Researcher: The target is a DUF2218 domain-containing protein from Alphaproteobacteria: MADDLHDGGGDEPPVTGSVSVARVPTRSAGRYLQQLAKHWSHKMAVCFTAEEGTIDFPNGARLAMRAAGETLDLELTVPADGDVARMREVVASHLDRFAFREAPLTFDWRDGIT

The starting design is a 74-residue minibinder: SLEKLKEYYEIYSKILRKRLKAAKKAGKSKKEIRKLLNELIKELAKKADEEKKPDKGFSIEALRDDLYEEFLDQ

Here is the predicted structure of the unmutated complex.
Amino acid sequence: MADDLHDGGGDEPPVTGSVSVARVPTRSAGRYLQQLAKHWSHKMAVCFTAEEGTIDFPNGARLAMRAAGETLDLELTVPADGDVARMREVVASHLDRFAFREAPLTFDWRDGIT
Amino acid sequence: SLEKLKEYYEIYSKILRKRLKAAKKAGKSKKEIRKLLNELIKELAKKADEEKKPDKGFSIEALRDDLYEEFLDQ
Repeated sequence: MADDLHDGGGDEPPVTGSVSVARVPTRSAGRYLQQLAKHWSHKMAVCFTAEEGTIDFPNGARLAMRAAGETLDLELTVPADGDVARMREVVASHLDRFAFREAPLTFDWRDGIT
Repeated sequence: SLEKLKEYYEIYSKILRKRLKAAKKAGKSKKEIRKLLNELIKELAKKADEEKKPDKGFSIEALRDDLYEEFLDQ
């Protein structure tokens, strides 16, 4: 078999990116989930139901959302070469826009287990 | 900004609620009110896109969903 894979990058960097998690307190989690999914469905790969959704960004990042009663649960995966802080701000600022009546929402981003 | 989103929402809300309340008072069915709402939102969204004003678009999307709850879900 041809080994066109360049696995000579050394012993160090993982190929996986980072995971950010947030549990956003809100009584409108389902509304914001659907609004964000619909908003981006014209530009990128989006799948959603009333209570769950995923958004695959062109830069390789992925947002998973779950409406969990009194919270909107977010899981943001960013590639190793991606800008985690920028992606956190992109997600938060868009959700705050839909949630302008109660914004700013509280995200309290935490690093997830990769 | 959030201030601009609130401003646009309030402007469009006043206009659209007036039209929808009049239709409801005139005895229009929920199907007719849904059609009117969709037409009004489509017109506002098209204009906002032509003006290249995404903040207007966000306000219109939020307003659409609020009006659906107010006039169609109850």

Where do they meet?

Modeller: The target offers R31, Q35, K38, H39, H94, D96, R97 and F98 on helices, and F100, R101, A103 and P104 in loops. Binder helix 1 lies against target R97, F100 and R101, while helix 3 covers the patch around target F98 and pairs acids with arginines. All structures and binding effects here are predictions, not experimental findings.

Researcher: What happens with binder swaps K to W at position 6, Y to W at 9 and E to Q at 61?

Modeller: That design is computed to be unfavorable. Binder K6 and Y9 originally rest on target F100, with Y9 hydrogen-bonding to target R101 and E61 to target H39. The variant has no reliable pose to reveal which swap matters.

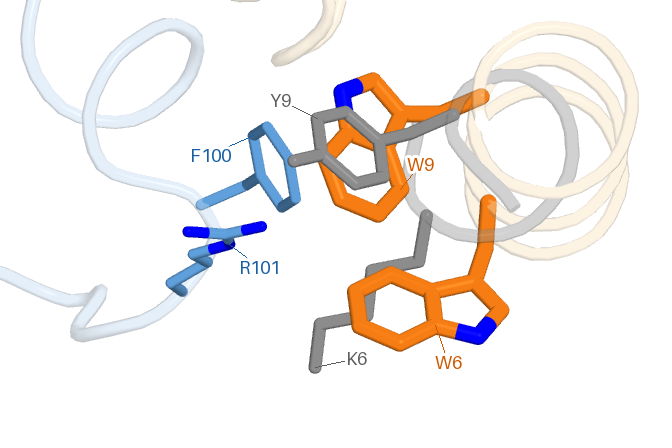
Tryptophans at 6 and 9 overlaid on the earlier pose, with old side chains gray, new ones orange, and target F100 and R101 blue. Each close-up shows one of several predicted models, with close polar atoms joined by dashes; the text counts only contacts that most of the models share.

Researcher: E to I at position 61, D to L at 65 and D to E at 66?

Modeller: These helix 3 swaps are computed to be unfavorable, with uncertain docking. Isoleucine cannot keep the hydrogen bond to target H39, and lengthening binder D66 may disturb its salt bridges to target R31 and R101.

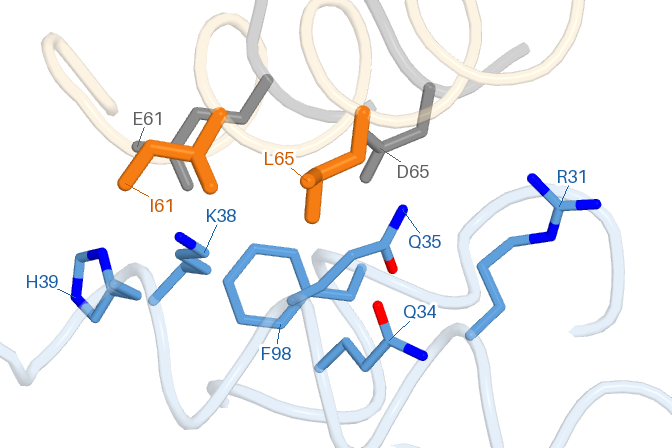
Isoleucine at 61 and leucine at 65, with target Q35, K38, H39 and F98.

Researcher: K to E at positions 6 and 46, with E to D at 61?

Modeller: The combination is computed to be unfavorable, and its contacts are unresolved. Binder K46, on helix 2, has no lasting contact to lose, but a shorter acid at 61 might miss target H39.

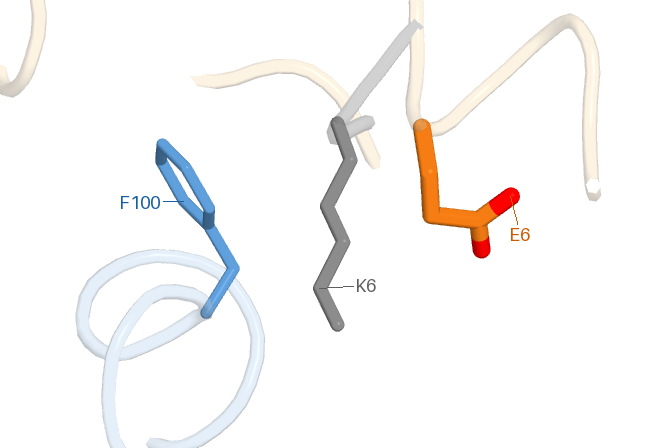
Glutamate at 6 overlaid on the earlier pose, with target F100.

Researcher: Y to F at position 9, E to D at 61 and E to Q at 69?

Modeller: This is computed to be unfavorable. No dependable pose emerges, though the swaps remove the hydroxyl available to target R101 and a charge paired with target R31.

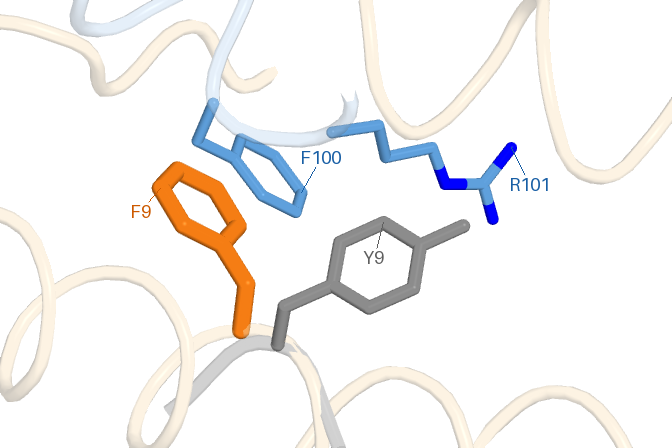
Phenylalanine at 9 overlaid on the earlier pose, with target F100 and R101.

Researcher: K to E at position 6 alone?

Modeller: By itself it is computed to be unfavorable, leaving placement uncertain. Lysine's long hydrocarbon stem may cover target F100 better in this design.

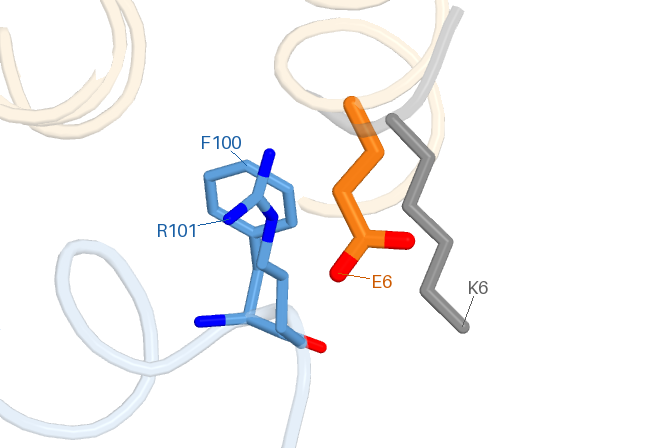
Glutamate at 6 overlaid on the earlier pose, with target F100 and R101.

Researcher: L to E at position 5, S to A at 13 and S to V at 59?

Modeller: The set is computed to be unfavorable, without a settled pose. Neither serine steadily touches the target, so suspicion falls on replacing binder L5, which leans on target R97.

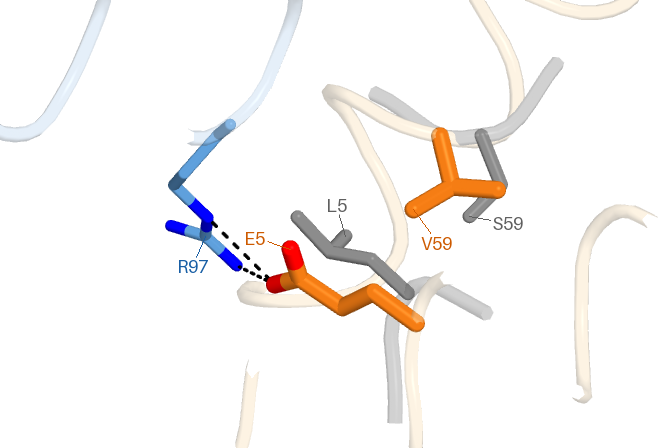
Glutamate at 5 and valine at 59, with target R97.

Researcher: L to V at position 2, A to V at 62 and E to D at 69?

Modeller: This design is computed to be strongly favorable and becomes the incumbent, the basis for further swaps. Binder V2 keeps target F100 and adds A103, while binder D69 retains the bridge to target R31. Where alanine only grazes the surface, V62 nestles against target F98 and F100. Filling that aromatic patch plausibly helps, although no swap is isolated.

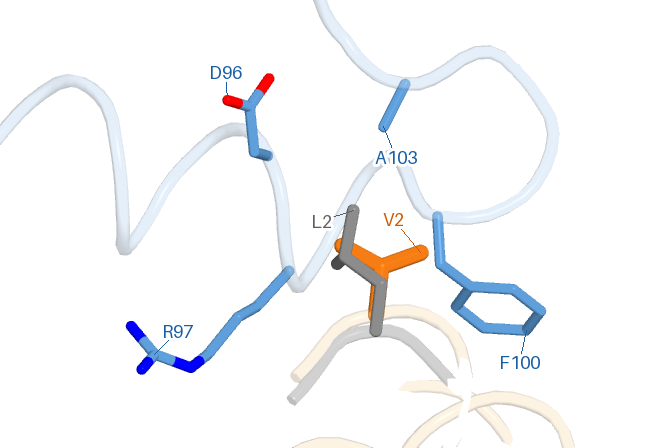
Valine at 2, with target D96, R97, F100 and A103.

Researcher: V to L at position 2, L to D at 5 and V to A at 62?

Modeller: Against the incumbent, that is computed to be strongly unfavorable, with no trustworthy pose. It reverts both valines and puts a short acid where leucine covers target R97 and F100, probably sacrificing nonpolar packing.

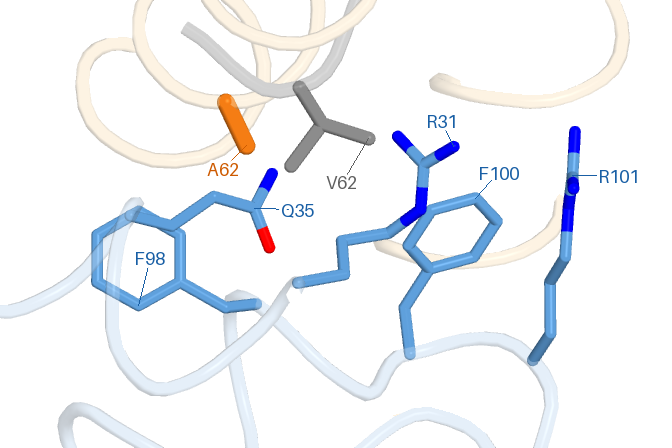
Alanine at 62, with target Q35, F98 and F100.

Researcher: K to E at position 6, K to G at 52 and S to A at 59?

Modeller: The effect is computed to be roughly neutral, so the incumbent stays. Glutamate lies against target F100 as lysine does. Binder loop position 52 and helix position 59 make no persistent contact before or after.

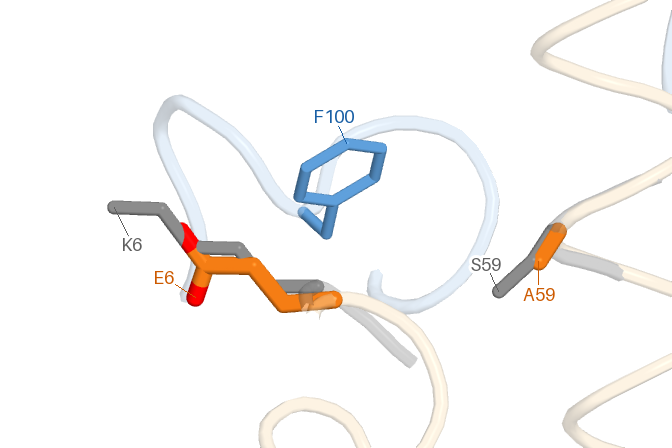
Glutamate at 6 and alanine at 59, with target F100.

Researcher: L to D at position 5, V to S at 62 and R to K at 64?

Modeller: Together they are computed to be very unfavorable. The pose is unresolved, but two nonpolar contacts with target F100 become polar, and position 64, previously near target K38, stays positive.

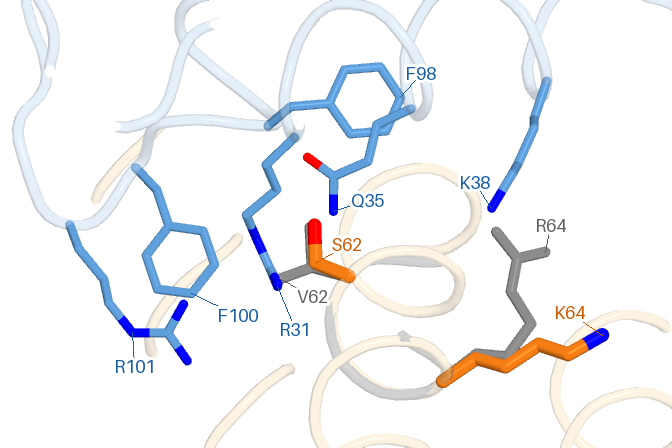
Serine at 62 and lysine at 64 overlaid on the earlier pose, with target K38, F98 and F100.

Researcher: Just K to E at position 6, on this incumbent?

Modeller: It is computed to be strongly unfavorable, and packing against target F100 can no longer be assigned. The contacts don't explain why the same swap is tolerated alongside those at 52 and 59.

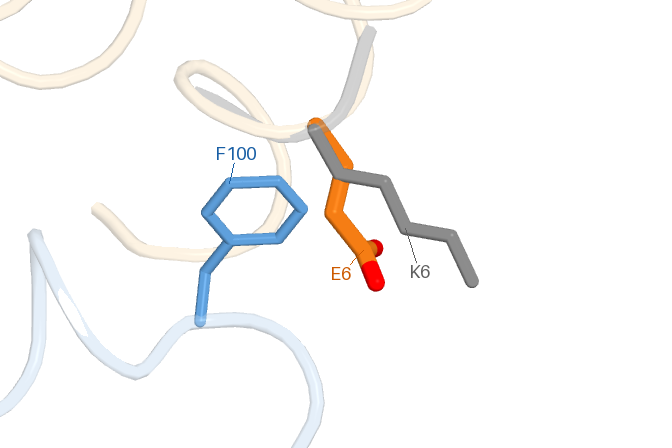
Glutamate at 6 overlaid on the earlier pose, with target F100.

Researcher: L to F at position 5, D to Q at 55 and R to Y at 64?

Modeller: That design is computed to be markedly unfavorable and lacks a clear pose. Glutamine cannot preserve binder D55's salt bridge to target R97, and the new rings may fit poorly.

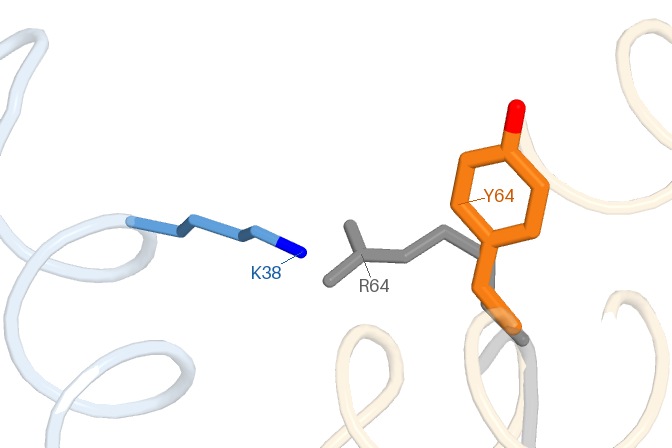
Tyrosine at 64 overlaid on the earlier pose, with target K38.

Researcher: E to M at position 61?

Modeller: Here the swap is computed to be strongly unfavorable. Glutamate touches target H39 and F98, hydrogen-bonding to the histidine. Methionine likely forfeits that bond, but cannot be placed reliably.

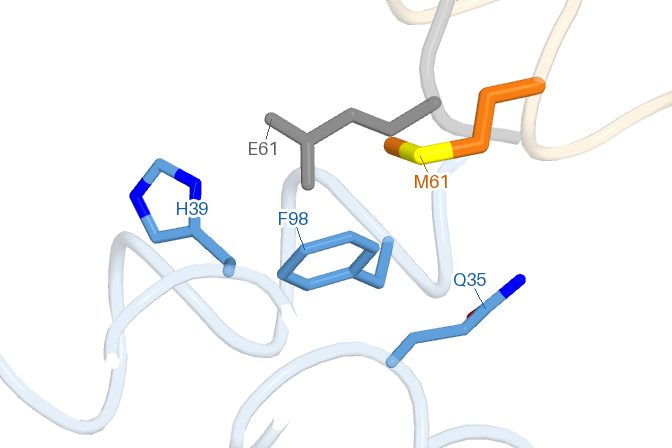
Methionine at 61, with target Q35, H39 and F98.

Researcher: Y to M at position 9?

Modeller: This too is computed to be strongly unfavorable, with docking unresolved. Tyrosine lies against target F100 and R101 and hydrogen-bonds to the latter, a dual role that probably needs both ring and hydroxyl.

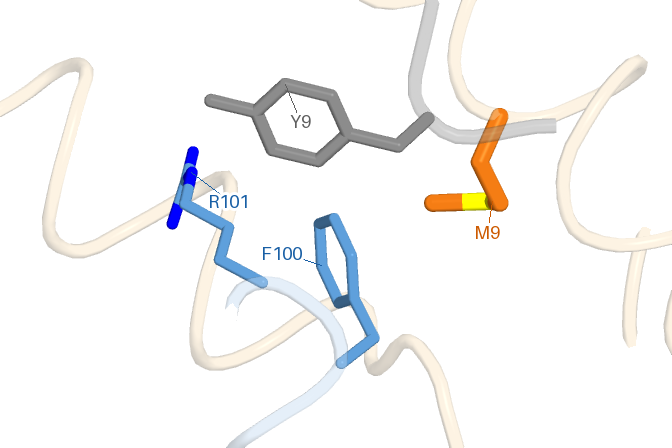
Methionine at 9 overlaid on the earlier pose, with target F100 and R101.

Researcher: V to Y at position 2, K to L at 56 and S to V at 59?

Modeller: The result is computed to be favorable, and all three enter the incumbent. Binder Y2 reaches target D96 as well as F100 and A103. Binder L56, like the lysine, has no steady partner, while V59 now brushes target F100. The ring's reach may help, but the gain belongs to the set.

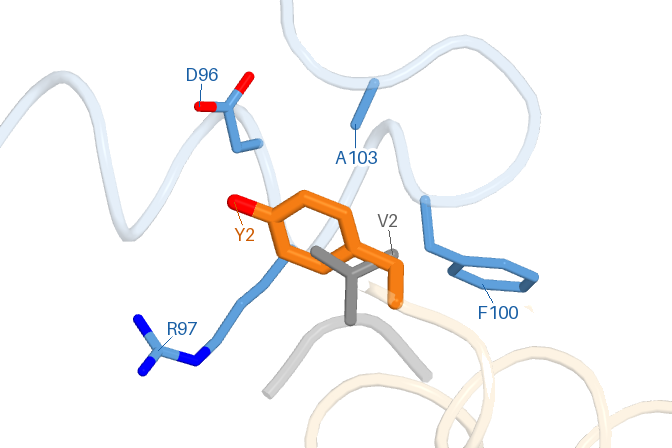
Tyrosine at 2, with target D96, R97, F100 and A103.

Researcher: F to Y at position 58, E to H at 61 and D to E at 66?

Modeller: The design is computed to be unfavorable. Binder Y58 keeps its packing and adds a hydrogen bond to target H94. However, binder H61 loses the bond to target H39 while reaching K38, and binder E66 only skims target R31 and R101. The lost bond and salt bridges may outweigh the additions.

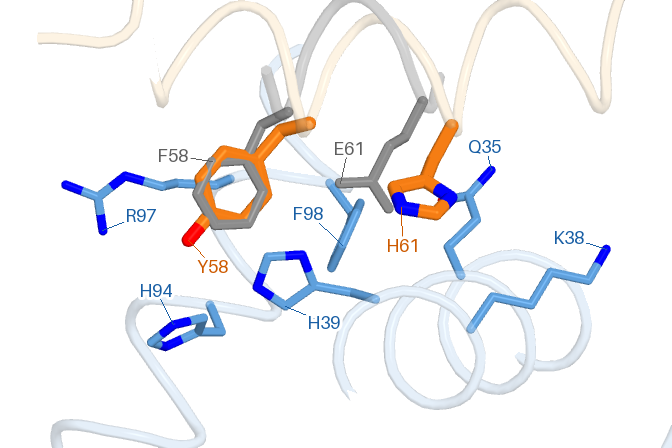
Tyrosine at 58 and histidine at 61, with target K38, H39, H94 and F98.

Researcher: E to M at position 61, on the present incumbent?

Modeller: Now it is computed to be favorable and is carried forward. Methionine gives up the hydrogen bond but spreads beyond target H39 and F98 to Q35 and K38. Binder Y9 loses packing against target R101, and binder D65 its bridge to target K38. Broader packing may compensate, but evidently depends on the swaps at 2, 56 and 59; the contacts don't show why.

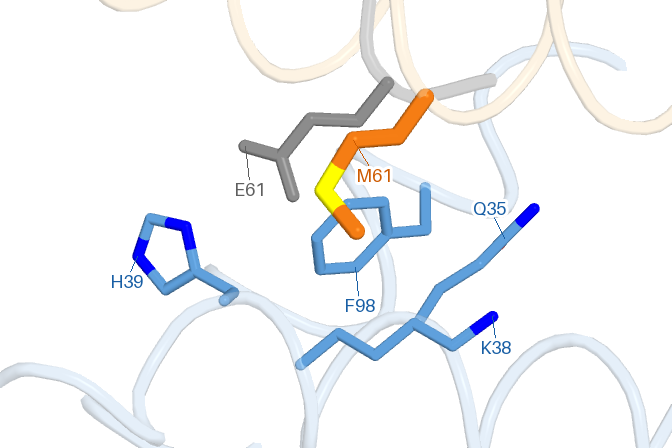
Methionine at 61, with target Q35, K38, H39 and F98.

Researcher: L to R at position 5, Y to W at 9 and V to H at 62?

Modeller: Those swaps are computed to be heavily unfavorable, yielding no convincing pose. All three original residues touch target F100, where larger or more polar replacements may not fit.

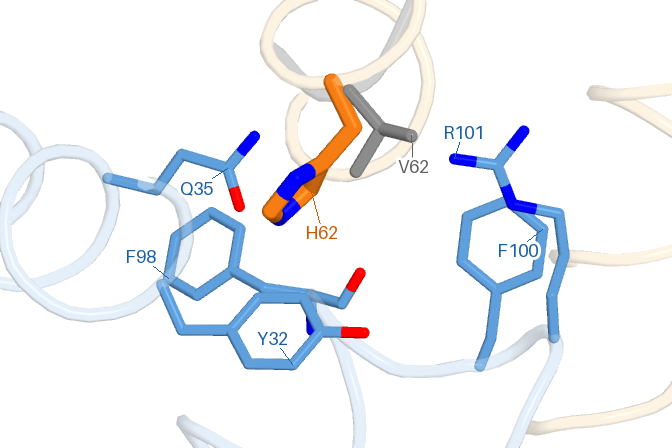
Histidine at 62 overlaid on the earlier pose, with target F98, F100 and R101.

Researcher: K to R at position 6, D to Y at 66 and D to H at 69?

Modeller: This is computed to be strongly unfavorable. Binder R6 adds hydrogen bonds to the backbone of target F100 and A103, but binder Y66 merely rests on target R31, and H69 has no stable partner. Elsewhere packing shifts, and binder Y2, L5 and F58 lose interactions with target D96, R97 and H39, respectively. Removing both aspartates' salt bridges is a likely cause.

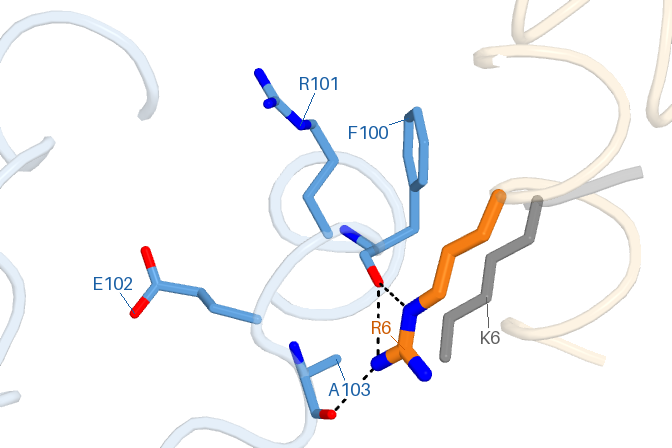
Arginine at 6, with target F100, R101 and A103.

Researcher: Which design is best overall?

Modeller: The incumbent, predicted to be far more favorable than the start, carries Y2, L56, V59, M61, V62 and D69: SYEKLKEYYEIYSKILRKRLKAAKKAGKSKKEIRKLLNELIKELAKKADEEKKPDLGFVIMVLRDDLYDEFLDQ

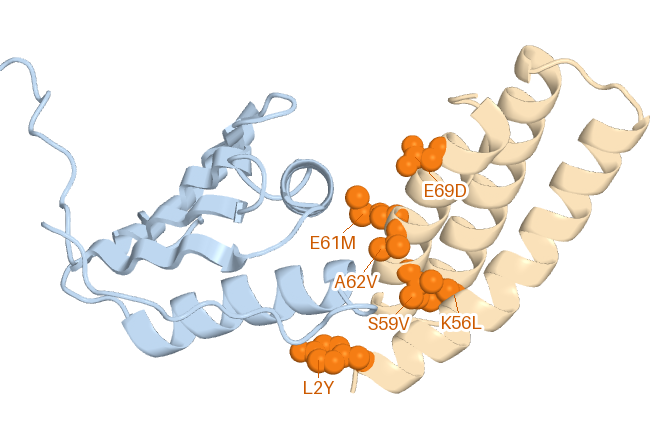
The final complex, with target pale blue, binder pale orange and side chains changed from the start as orange spheres.

Researcher: What does this target want from a binder?

Modeller: The predictions favor nonpolar cover around target F98 and F100, supplied by binder L5, F58, V62 and the stem of K6. They favor tyrosines at 2 and 9, hydrogen-bonding to target D96 and R101, and aspartates at 55, 66 and 69 facing the target's arginines. Position 61 depends on context, with methionine preferred only in the design carrying Y2, L56 and V59.

They generally discourage charge at 5, glutamate at 6, polar residues at 62, and replacing binder Y9 or D66, although much of that evidence comes from combined swaps. Extra hydrogen bonds are not predicted to rescue the designs that surrender salt bridges to target R31 and R101.